Nanobody replacements against a phosphopantetheine binding protein

The target is a phosphopantetheine binding protein from Actinomycetes, possibly a single domain of it. The site spans helices and neighboring loops, mixing hydrophobic and acidic residues.

Target sequence: MDDMLVSGSAPASSQDDLRRWLTARVADYLECPAEGIDPLVPLGEYGLDSVVALAVAGEIEDHLNVTLDSTVLWDHPSIDALARYLHPTD

Starting nanobody: QVQLQESGGGLVQAGGSLRLSCAASGSDLRRYATGWYRQAPGKQRELLASIISRSFTEYADSVKDRFTISRDNAKNTVYLQINSLKPEDTAVYYCNSGRITRFGLGEEYWGQGTQVTVSS

Predicted complex (target, then binder):
Amino acid sequence: MDDMLVSGSAPASSQDDLRRWLTARVADYLECPAEGIDPLVPLGEYGLDSVVALAVAGEIEDHLNVTLDSTVLWDHPSIDALARYLHPTD
Amino acid sequence: QVQLQESGGGLVQAGGSLRLSCAASGSDLRRYATGWYRQAPGKQRELLASIISRSFTEYADSVKDRFTISRDNAKNTVYLQINSLKPEDTAVYYCNSGRITRFGLGEEYWGQGTQVTVSS
Repeated sequence: MDDMLVSGSAPASSQDDLRRWLTARVADYLECPAEGIDPLVPLGEYGLDSVVALAVAGEIEDHLNVTLDSTVLWDHPSIDALARYLHPTD
Repeated sequence: QVQLQESGGGLVQAGGSLRLSCAASGSDLRRYATGWYRQAPGKQRELLASIISRSFTEYADSVKDRFTISRDNAKNTVYLQINSLKPEDTAVYYCNSGRITRFGLGEEYWGQGTQVTVSS
């Protein structure tokens, strides 16, 4: 049967999906192409202010149905760091 | 274009409550920071509360224990619950939404306001 208990479901692909989603959301706020955003670069270097950081955090809350501290983008300041924090998989 | 329509004002006795609504059309309020303001006769418009998301809200000190801002994304509407009303709260209440950009708030839109009158 189509057993949904496939062990080893692809958590890395989930984290990768989250990275792509985050990149798209940040690109939209920056009004630039997604390829212009390096997921390893701290988002503050792209000129994001605190209002945009809170907006991104709020979108993450809605997307993942979680609650985040207002400091989450300062505590995890790049897309890569944020994705690892939100989806901690190896 | 974004259009904002306030509703829910009216005449209320001191100690009473109202729920003000700011319904938006023409854009998704999740991309916007939305604030409630009020303006009494002869006074400047003052910011009361703002919302970016359900977890990220701010309040003026003068109202933070009595007013609550919230947003219903499905209805594309921001609310202001105003409790323990005092005659000093009598004003026209406005909502304002500004698009969130990396430079701060971009284009801003205002509603036409809803009157709240608190009798003693």

Numbering runs sequentially along each chain rather than by an antibody scheme. All structures and binding outcomes here are computed, not measured. Each variant is built on the best design so far, called the template, and compared with it. Replacements are always in the binder.

Does the pair D28S and R102I help or hurt? It helps predicted binding. In CDR3, I102 keeps the arginine's contact with target L30 and adds target G47, while CDR1 position 28 makes no lasting contact either way. Binder R31 gains target Y29, and binder R54 trades its salt bridge with target D62 for a hydrogen bond to the E61 backbone. Isoleucine plausibly suits a leucine neighbor, but neither replacement is tested alone. Both enter the template.

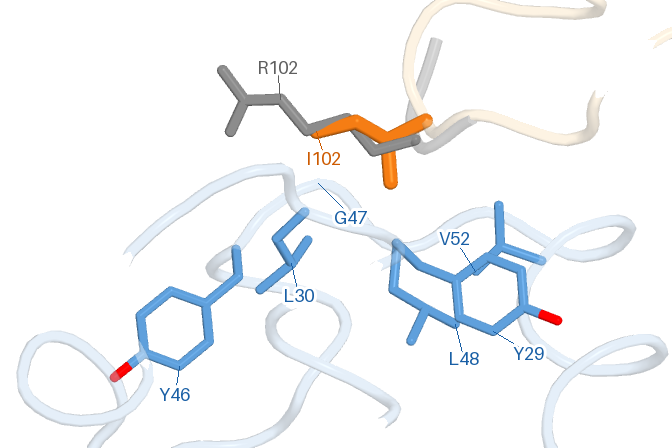
R102I near target Y29, L30 and G47, with the old side chain gray, the new one orange and target residues blue. The close-ups each come from a single predicted structure, whose polar contacts are dashed; the description keeps to bonds found in a majority of the models.

Following R54L and R99P, how does the binder compare with the template? It is predicted to bind far worse, with no reliable placement on the target. Leucine cannot make the hydrogen bonds that CDR2's R54 donates to the backbone of target E61 and V66. Proline cannot replace the salt bridge from CDR3's R99 to target E31. Either loss could matter.

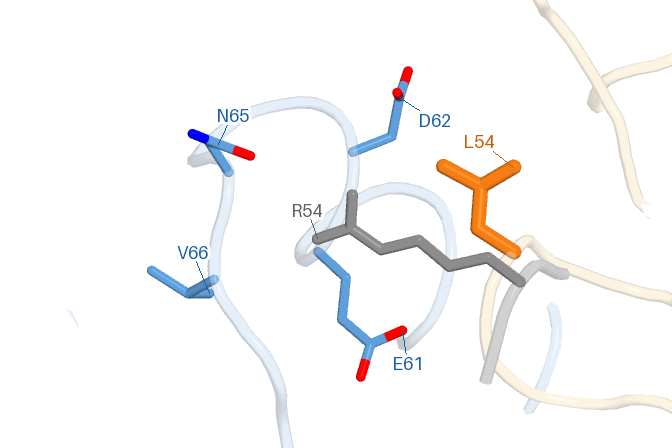
R54L beside target E61, D62, N65 and V66.

Does I100V hurt or help binding to the target? It hurts in the prediction. CDR3's I100 rests on a largely hydrophobic patch of target Y29, V51, V52 and A55. Valine, one carbon smaller, misses A55 in this model and probably fills the patch less fully.

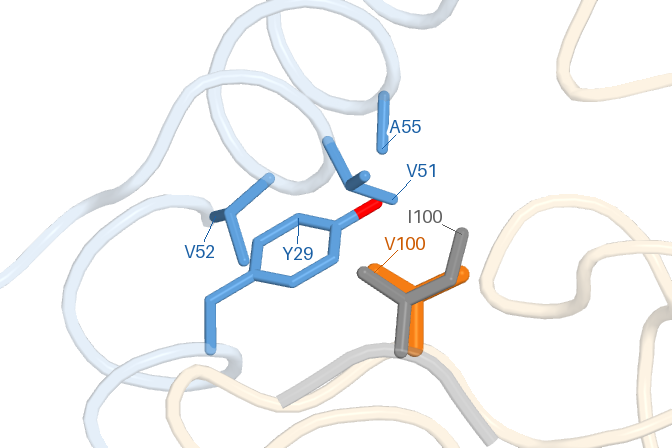
I100V against target Y29, V51, V52 and A55.

Does the S53G variant lose or gain affinity? It gains predicted affinity. CDR2's S53 lies against target G58, which the new glycine only grazes. Binder R54 also loses its hydrogen bond to the target E61 backbone, and binder F56 loses target D69. These contacts do not explain the gain, though glycine may relieve crowding against the helix. G53 is carried forward.

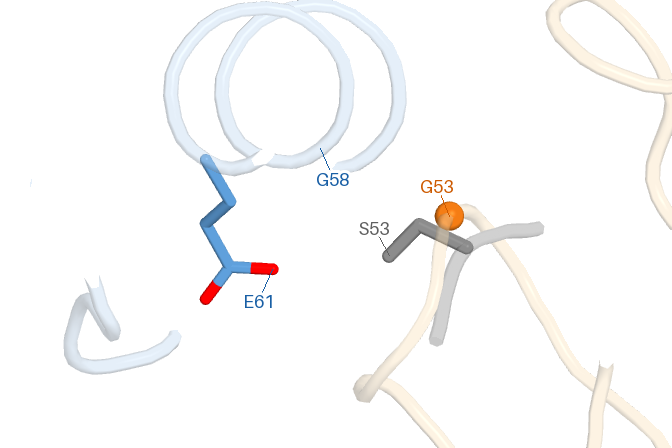
S53G near target G58 and E61.

How do R31Q and G53P rate together: helpful, harmful or neutral? They are predicted to be very harmful, leaving no dependable model of the complex. CDR1's R31 lies against target Y29 and forms a salt bridge with target D28, which needs a charge that glutamine lacks. Proline adds bulk and backbone restraint opposite target G58. The two effects cannot be separated.

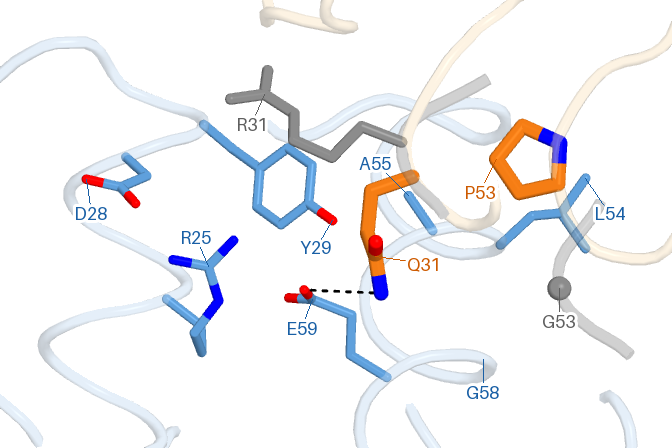
R31Q and G53P with target D28, Y29, G58 and their neighbors.

Would E107P make a stronger or weaker binder? Neither, as predicted binding is comparable. This CDR3 position has no lasting target contact with either residue, although binder R54 regains its hydrogen bond to the target E61 backbone. The template keeps E107.

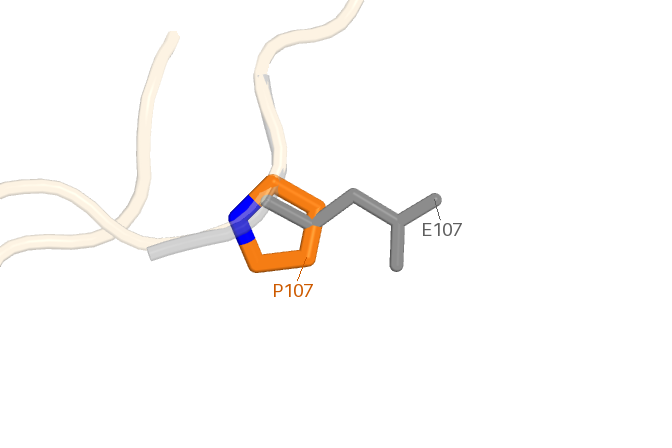
E107P, with no target residue close enough to draw.

Does F56L help or hurt? It hurts predicted binding badly, and the binder finds no convincing position. CDR2's F56 spreads across target L54, A57, E61 and S70. Leucine is also hydrophobic, but probably cannot cover this surface as a broad, flat ring does.

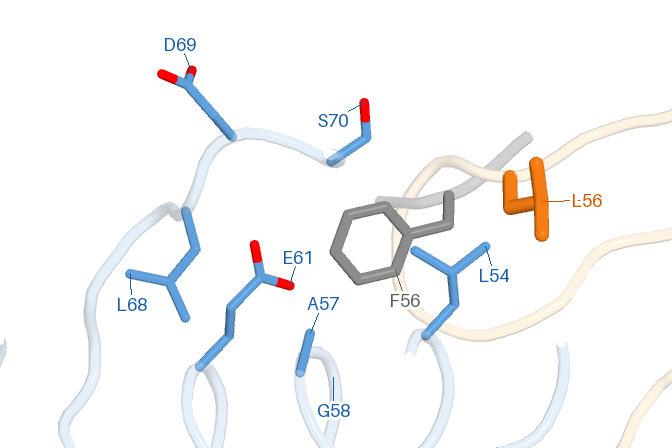
F56L among target L54, A57, E61 and S70.

After I100L, how does binding compare with the template's? It is predicted to be far worse. Isoleucine touches target V51, V52 and A55, whereas leucine retains only V51. The two are the same size, so shape seems important: isoleucine branches next to the backbone, leucine one carbon farther out.

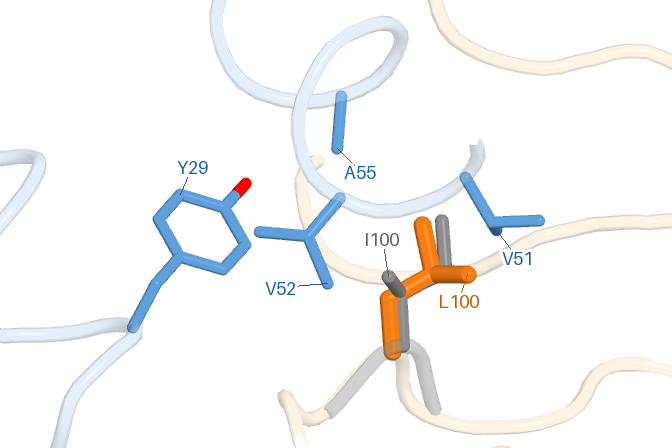
I100L beside target V51, V52 and A55.

Do R54G and I100V together hurt or help? They hurt modelled binding. Glycine loses the arginine's hydrogen bonds to target N65 and the V66 backbone, and only brushes E61. Valine this time touches target Y29, V51, V52 and A55, and framework R71 gains a salt bridge to target D62. Since I100V is already unfavorable alone, glycine's share is uncertain.

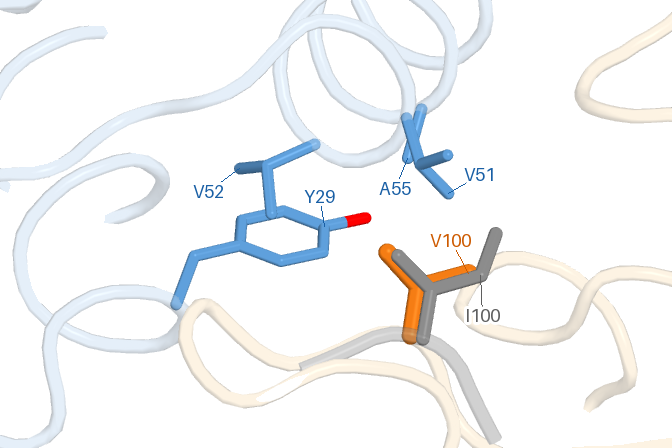
I100V among target Y29, V51, V52 and A55.

Does the G53L variant lose or gain affinity? It loses a great deal of predicted affinity, and no credible bound arrangement emerges. Binder G53 just touches target G58, so there is probably little room for leucine. Crowding would also fit glycine's advantage over serine and the result with proline.

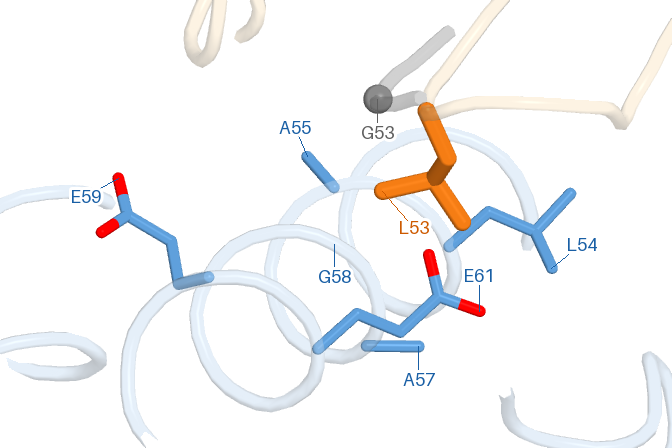
G53L facing target A55, G58 and E59.

Are R54H and S55Q helpful, harmful or neutral? Together they are computed to be harmful. Histidine only skims target E61 and D62, losing the arginine's hydrogen bonds to N65 and the V66 backbone. Glutamine preserves the serine's hydrogen bond to target E61 and adds one to the L68 backbone. Histidine's shorter reach is a plausible cause, though it is not isolated.

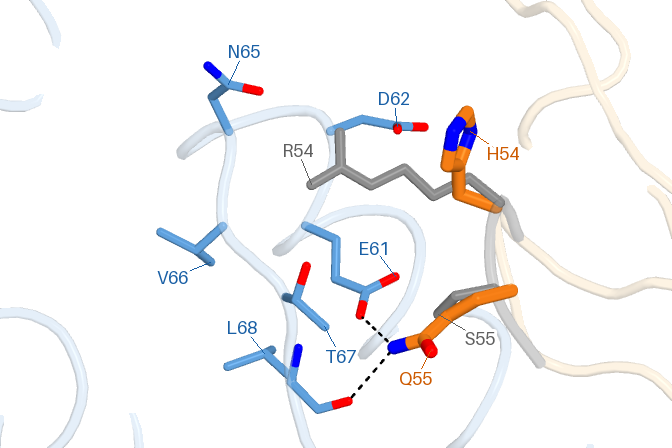
R54H and S55Q near target E61, D62, N65, V66 and L68.

With I100T, is the binder stronger or weaker? It is predicted to be much weaker. Threonine keeps target V51 and A55 but loses V52, while binder I102 picks up target G47. Threonine branches like isoleucine, but it is smaller and brings a hydroxyl to a hydrophobic patch. Taken with valine and leucine, this suggests that size, shape and nonpolar character all count.

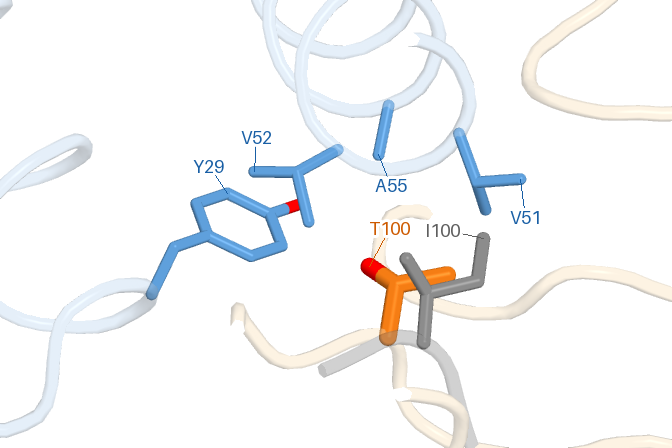
I100T against target V51, V52 and A55.

Does combining R99F and F103H help or hurt? It helps predicted binding. In this template, CDR3's R99 has no persistent target contact, and phenylalanine makes none either. H103 lightly touches target E31, where F103 had no steady contact, and binder R54 recovers its hydrogen bond to the target E61 backbone. These small shifts do not clearly explain the gain or assign it to either replacement. Both are kept.

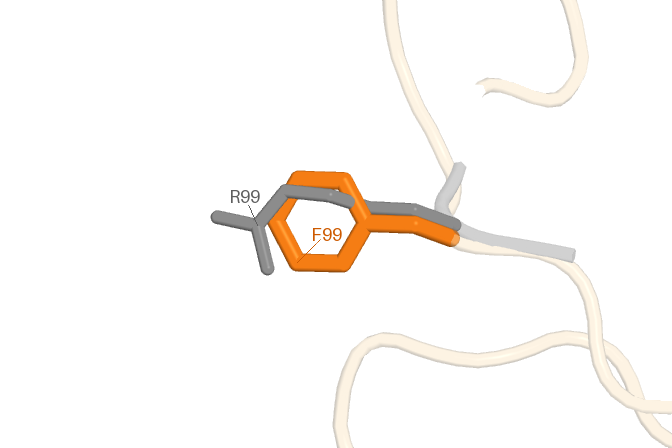
R99F, with no target residue near enough to show.

Following F56L and T101F, how does the binder compare with the template? It is expected to bind far worse, and its placement is uncertain. Leucine removes the ring covering target L54, A57, G58, E61 and S70, while phenylalanine adds bulk where CDR3's T101 just grazes target V52. F56L alone was very damaging in an earlier template, so little can be concluded about T101F.

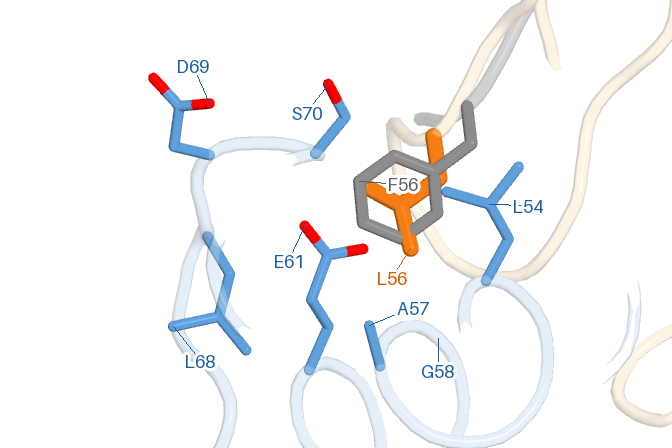
F56L near target L54, A57, G58, E61 and S70.

Does T34N hurt or help? It helps in the prediction. Neither residue at this CDR1 position holds a contact with the target, but framework N73 now nestles against target D62. The effect may be indirect, as the contacts offer no clear cause. N34 joins the template.

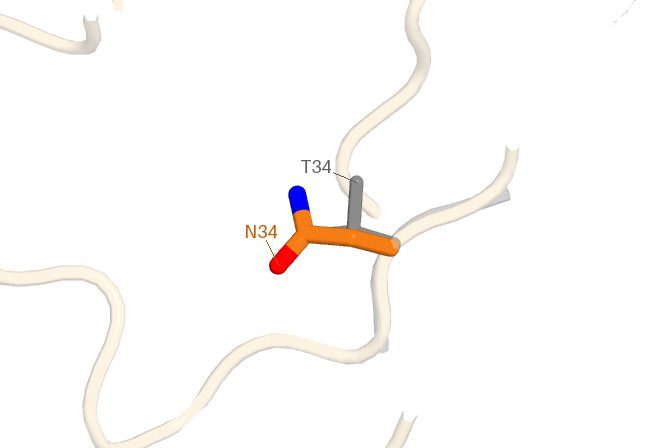
T34N, with no target residue within drawing range.

Does the variant with R30H and R54D lose or gain affinity? Its predicted affinity falls sharply, with no trustworthy bound structure. CDR1's R30 forms a salt bridge with target E59, despite lying near the positive target R25, and histidine is shorter and mostly uncharged. Binder R54 forms a salt bridge with target D62 and hydrogen bonds to N65 and the backbone of E61 and V66. Aspartate would probably be repelled by this acidic surface, though either replacement may contribute.

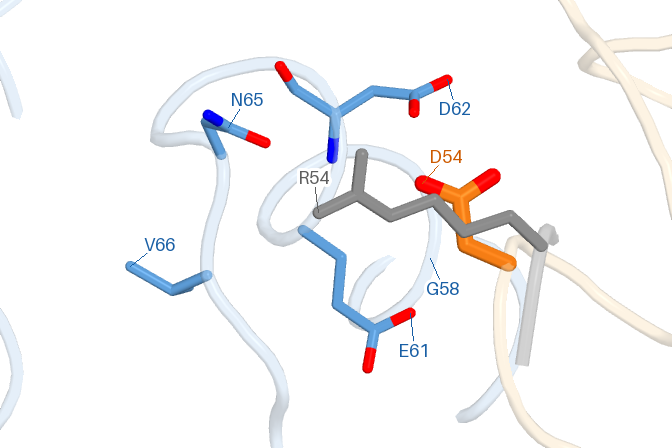
R54D laid onto the template's pose, near target E61, D62, N65 and V66.

Is G98D helpful, harmful or neutral? It is predicted to be neutral. Neither glycine nor aspartate at this CDR3 position stays in contact with the target, which may be why the added charge is tolerated. The template keeps G98.

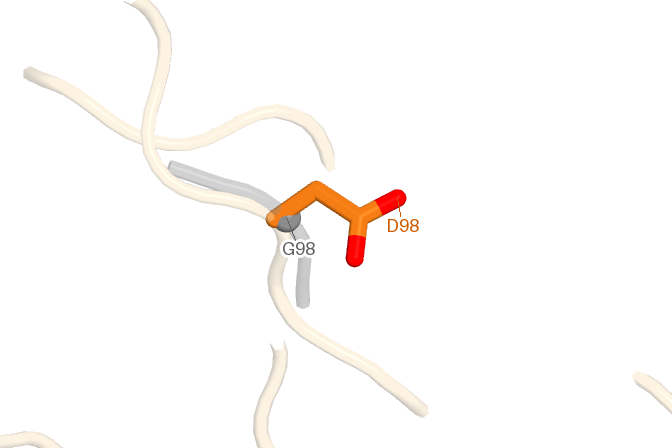
G98D, with no target residue close enough to appear.

Would F56L alone make the current template a stronger or weaker binder? It would be far weaker, by prediction. Leucine retains target L54 and S70 but loses A57, G58 and E61. Binder R54 also loses its hydrogen bond to the target E61 backbone, and binder N73 its packing against target D62. The ring thus appears to help seat other binder residues as well.

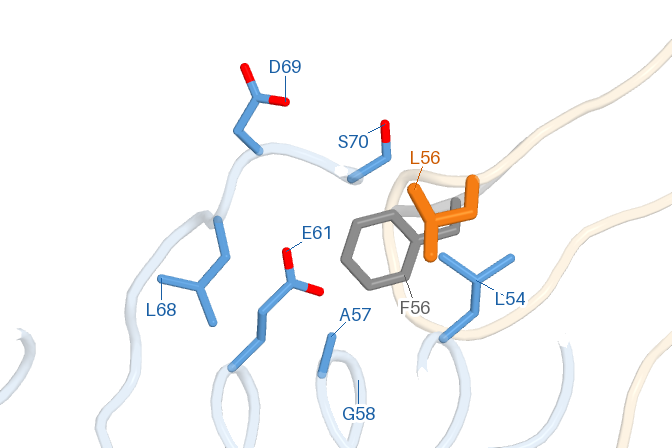
F56L with target L54, A57, G58, E61 and S70.

Does pairing R31T with F56I help or hurt? It greatly hurts predicted binding, and the complex cannot be modelled with confidence. Threonine lacks the charge and length with which R31 engages target D28 and Y29. Isoleucine, like leucine, lacks the ring that spans the surface from target L54 to S70. Neither replacement can be singled out.

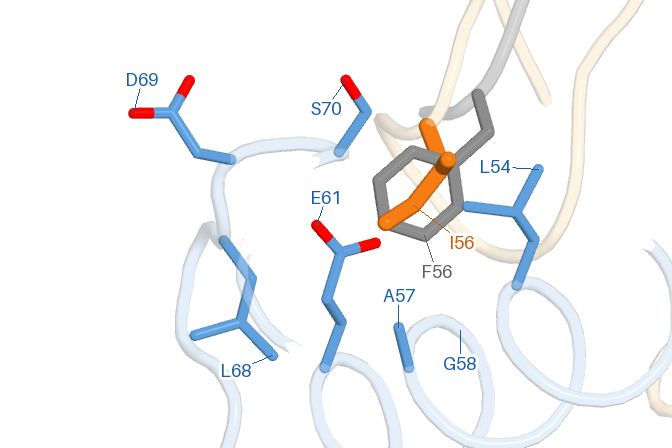
F56I beside target L54, A57, G58, E61 and S70.

The best design overall carries D28S, T34N, S53G, R99F, R102I and F103H. It is predicted to bind far better than the starting nanobody, and its interface is modelled with confidence.

Final sequence: QVQLQESGGGLVQAGGSLRLSCAASGSSLRRYANGWYRQAPGKQRELLASIIGRSFTEYADSVKDRFTISRDNAKNTVYLQINSLKPEDTAVYYCNSGFITIHGLGEEYWGQGTQVTVSS

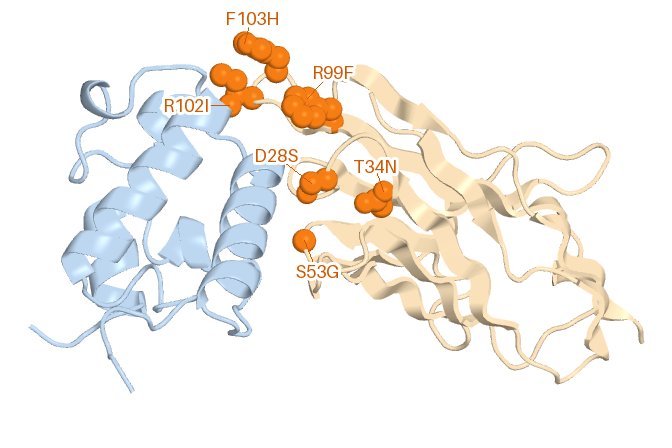
The whole final complex, with the target pale blue, the binder pale orange and side chains that differ from the start as orange spheres.

Against this target, the predictions favor two closely fitted hydrophobic contacts. Binder position 56 wants phenylalanine across target L54, A57, G58, E61 and S70, and position 100 wants isoleucine on target V51, V52 and A55. Beside them, binder I52 covers target L54 and A55, and binder I102 meets target L30. Position 53 does best as glycine, opposite target G58.

Around these contacts, the models favor long, positive side chains facing the target's acids: binder R30 at E59, R31 at D28, and R54 at D62, where it also reaches N65 and nearby backbone. The evidence here is less direct, because these arginines are only replaced alongside other residues. Binder S55 and N73 add hydrogen bonds to target E61 and D62.

The predictions argue against aliphatic substitutes at binder position 56, smaller, polar or differently branched residues at 100, bulk at 53, and shortening or reversing the charge of those arginines. Positions without steady target contact appear more tolerant, and can sometimes improve predicted binding.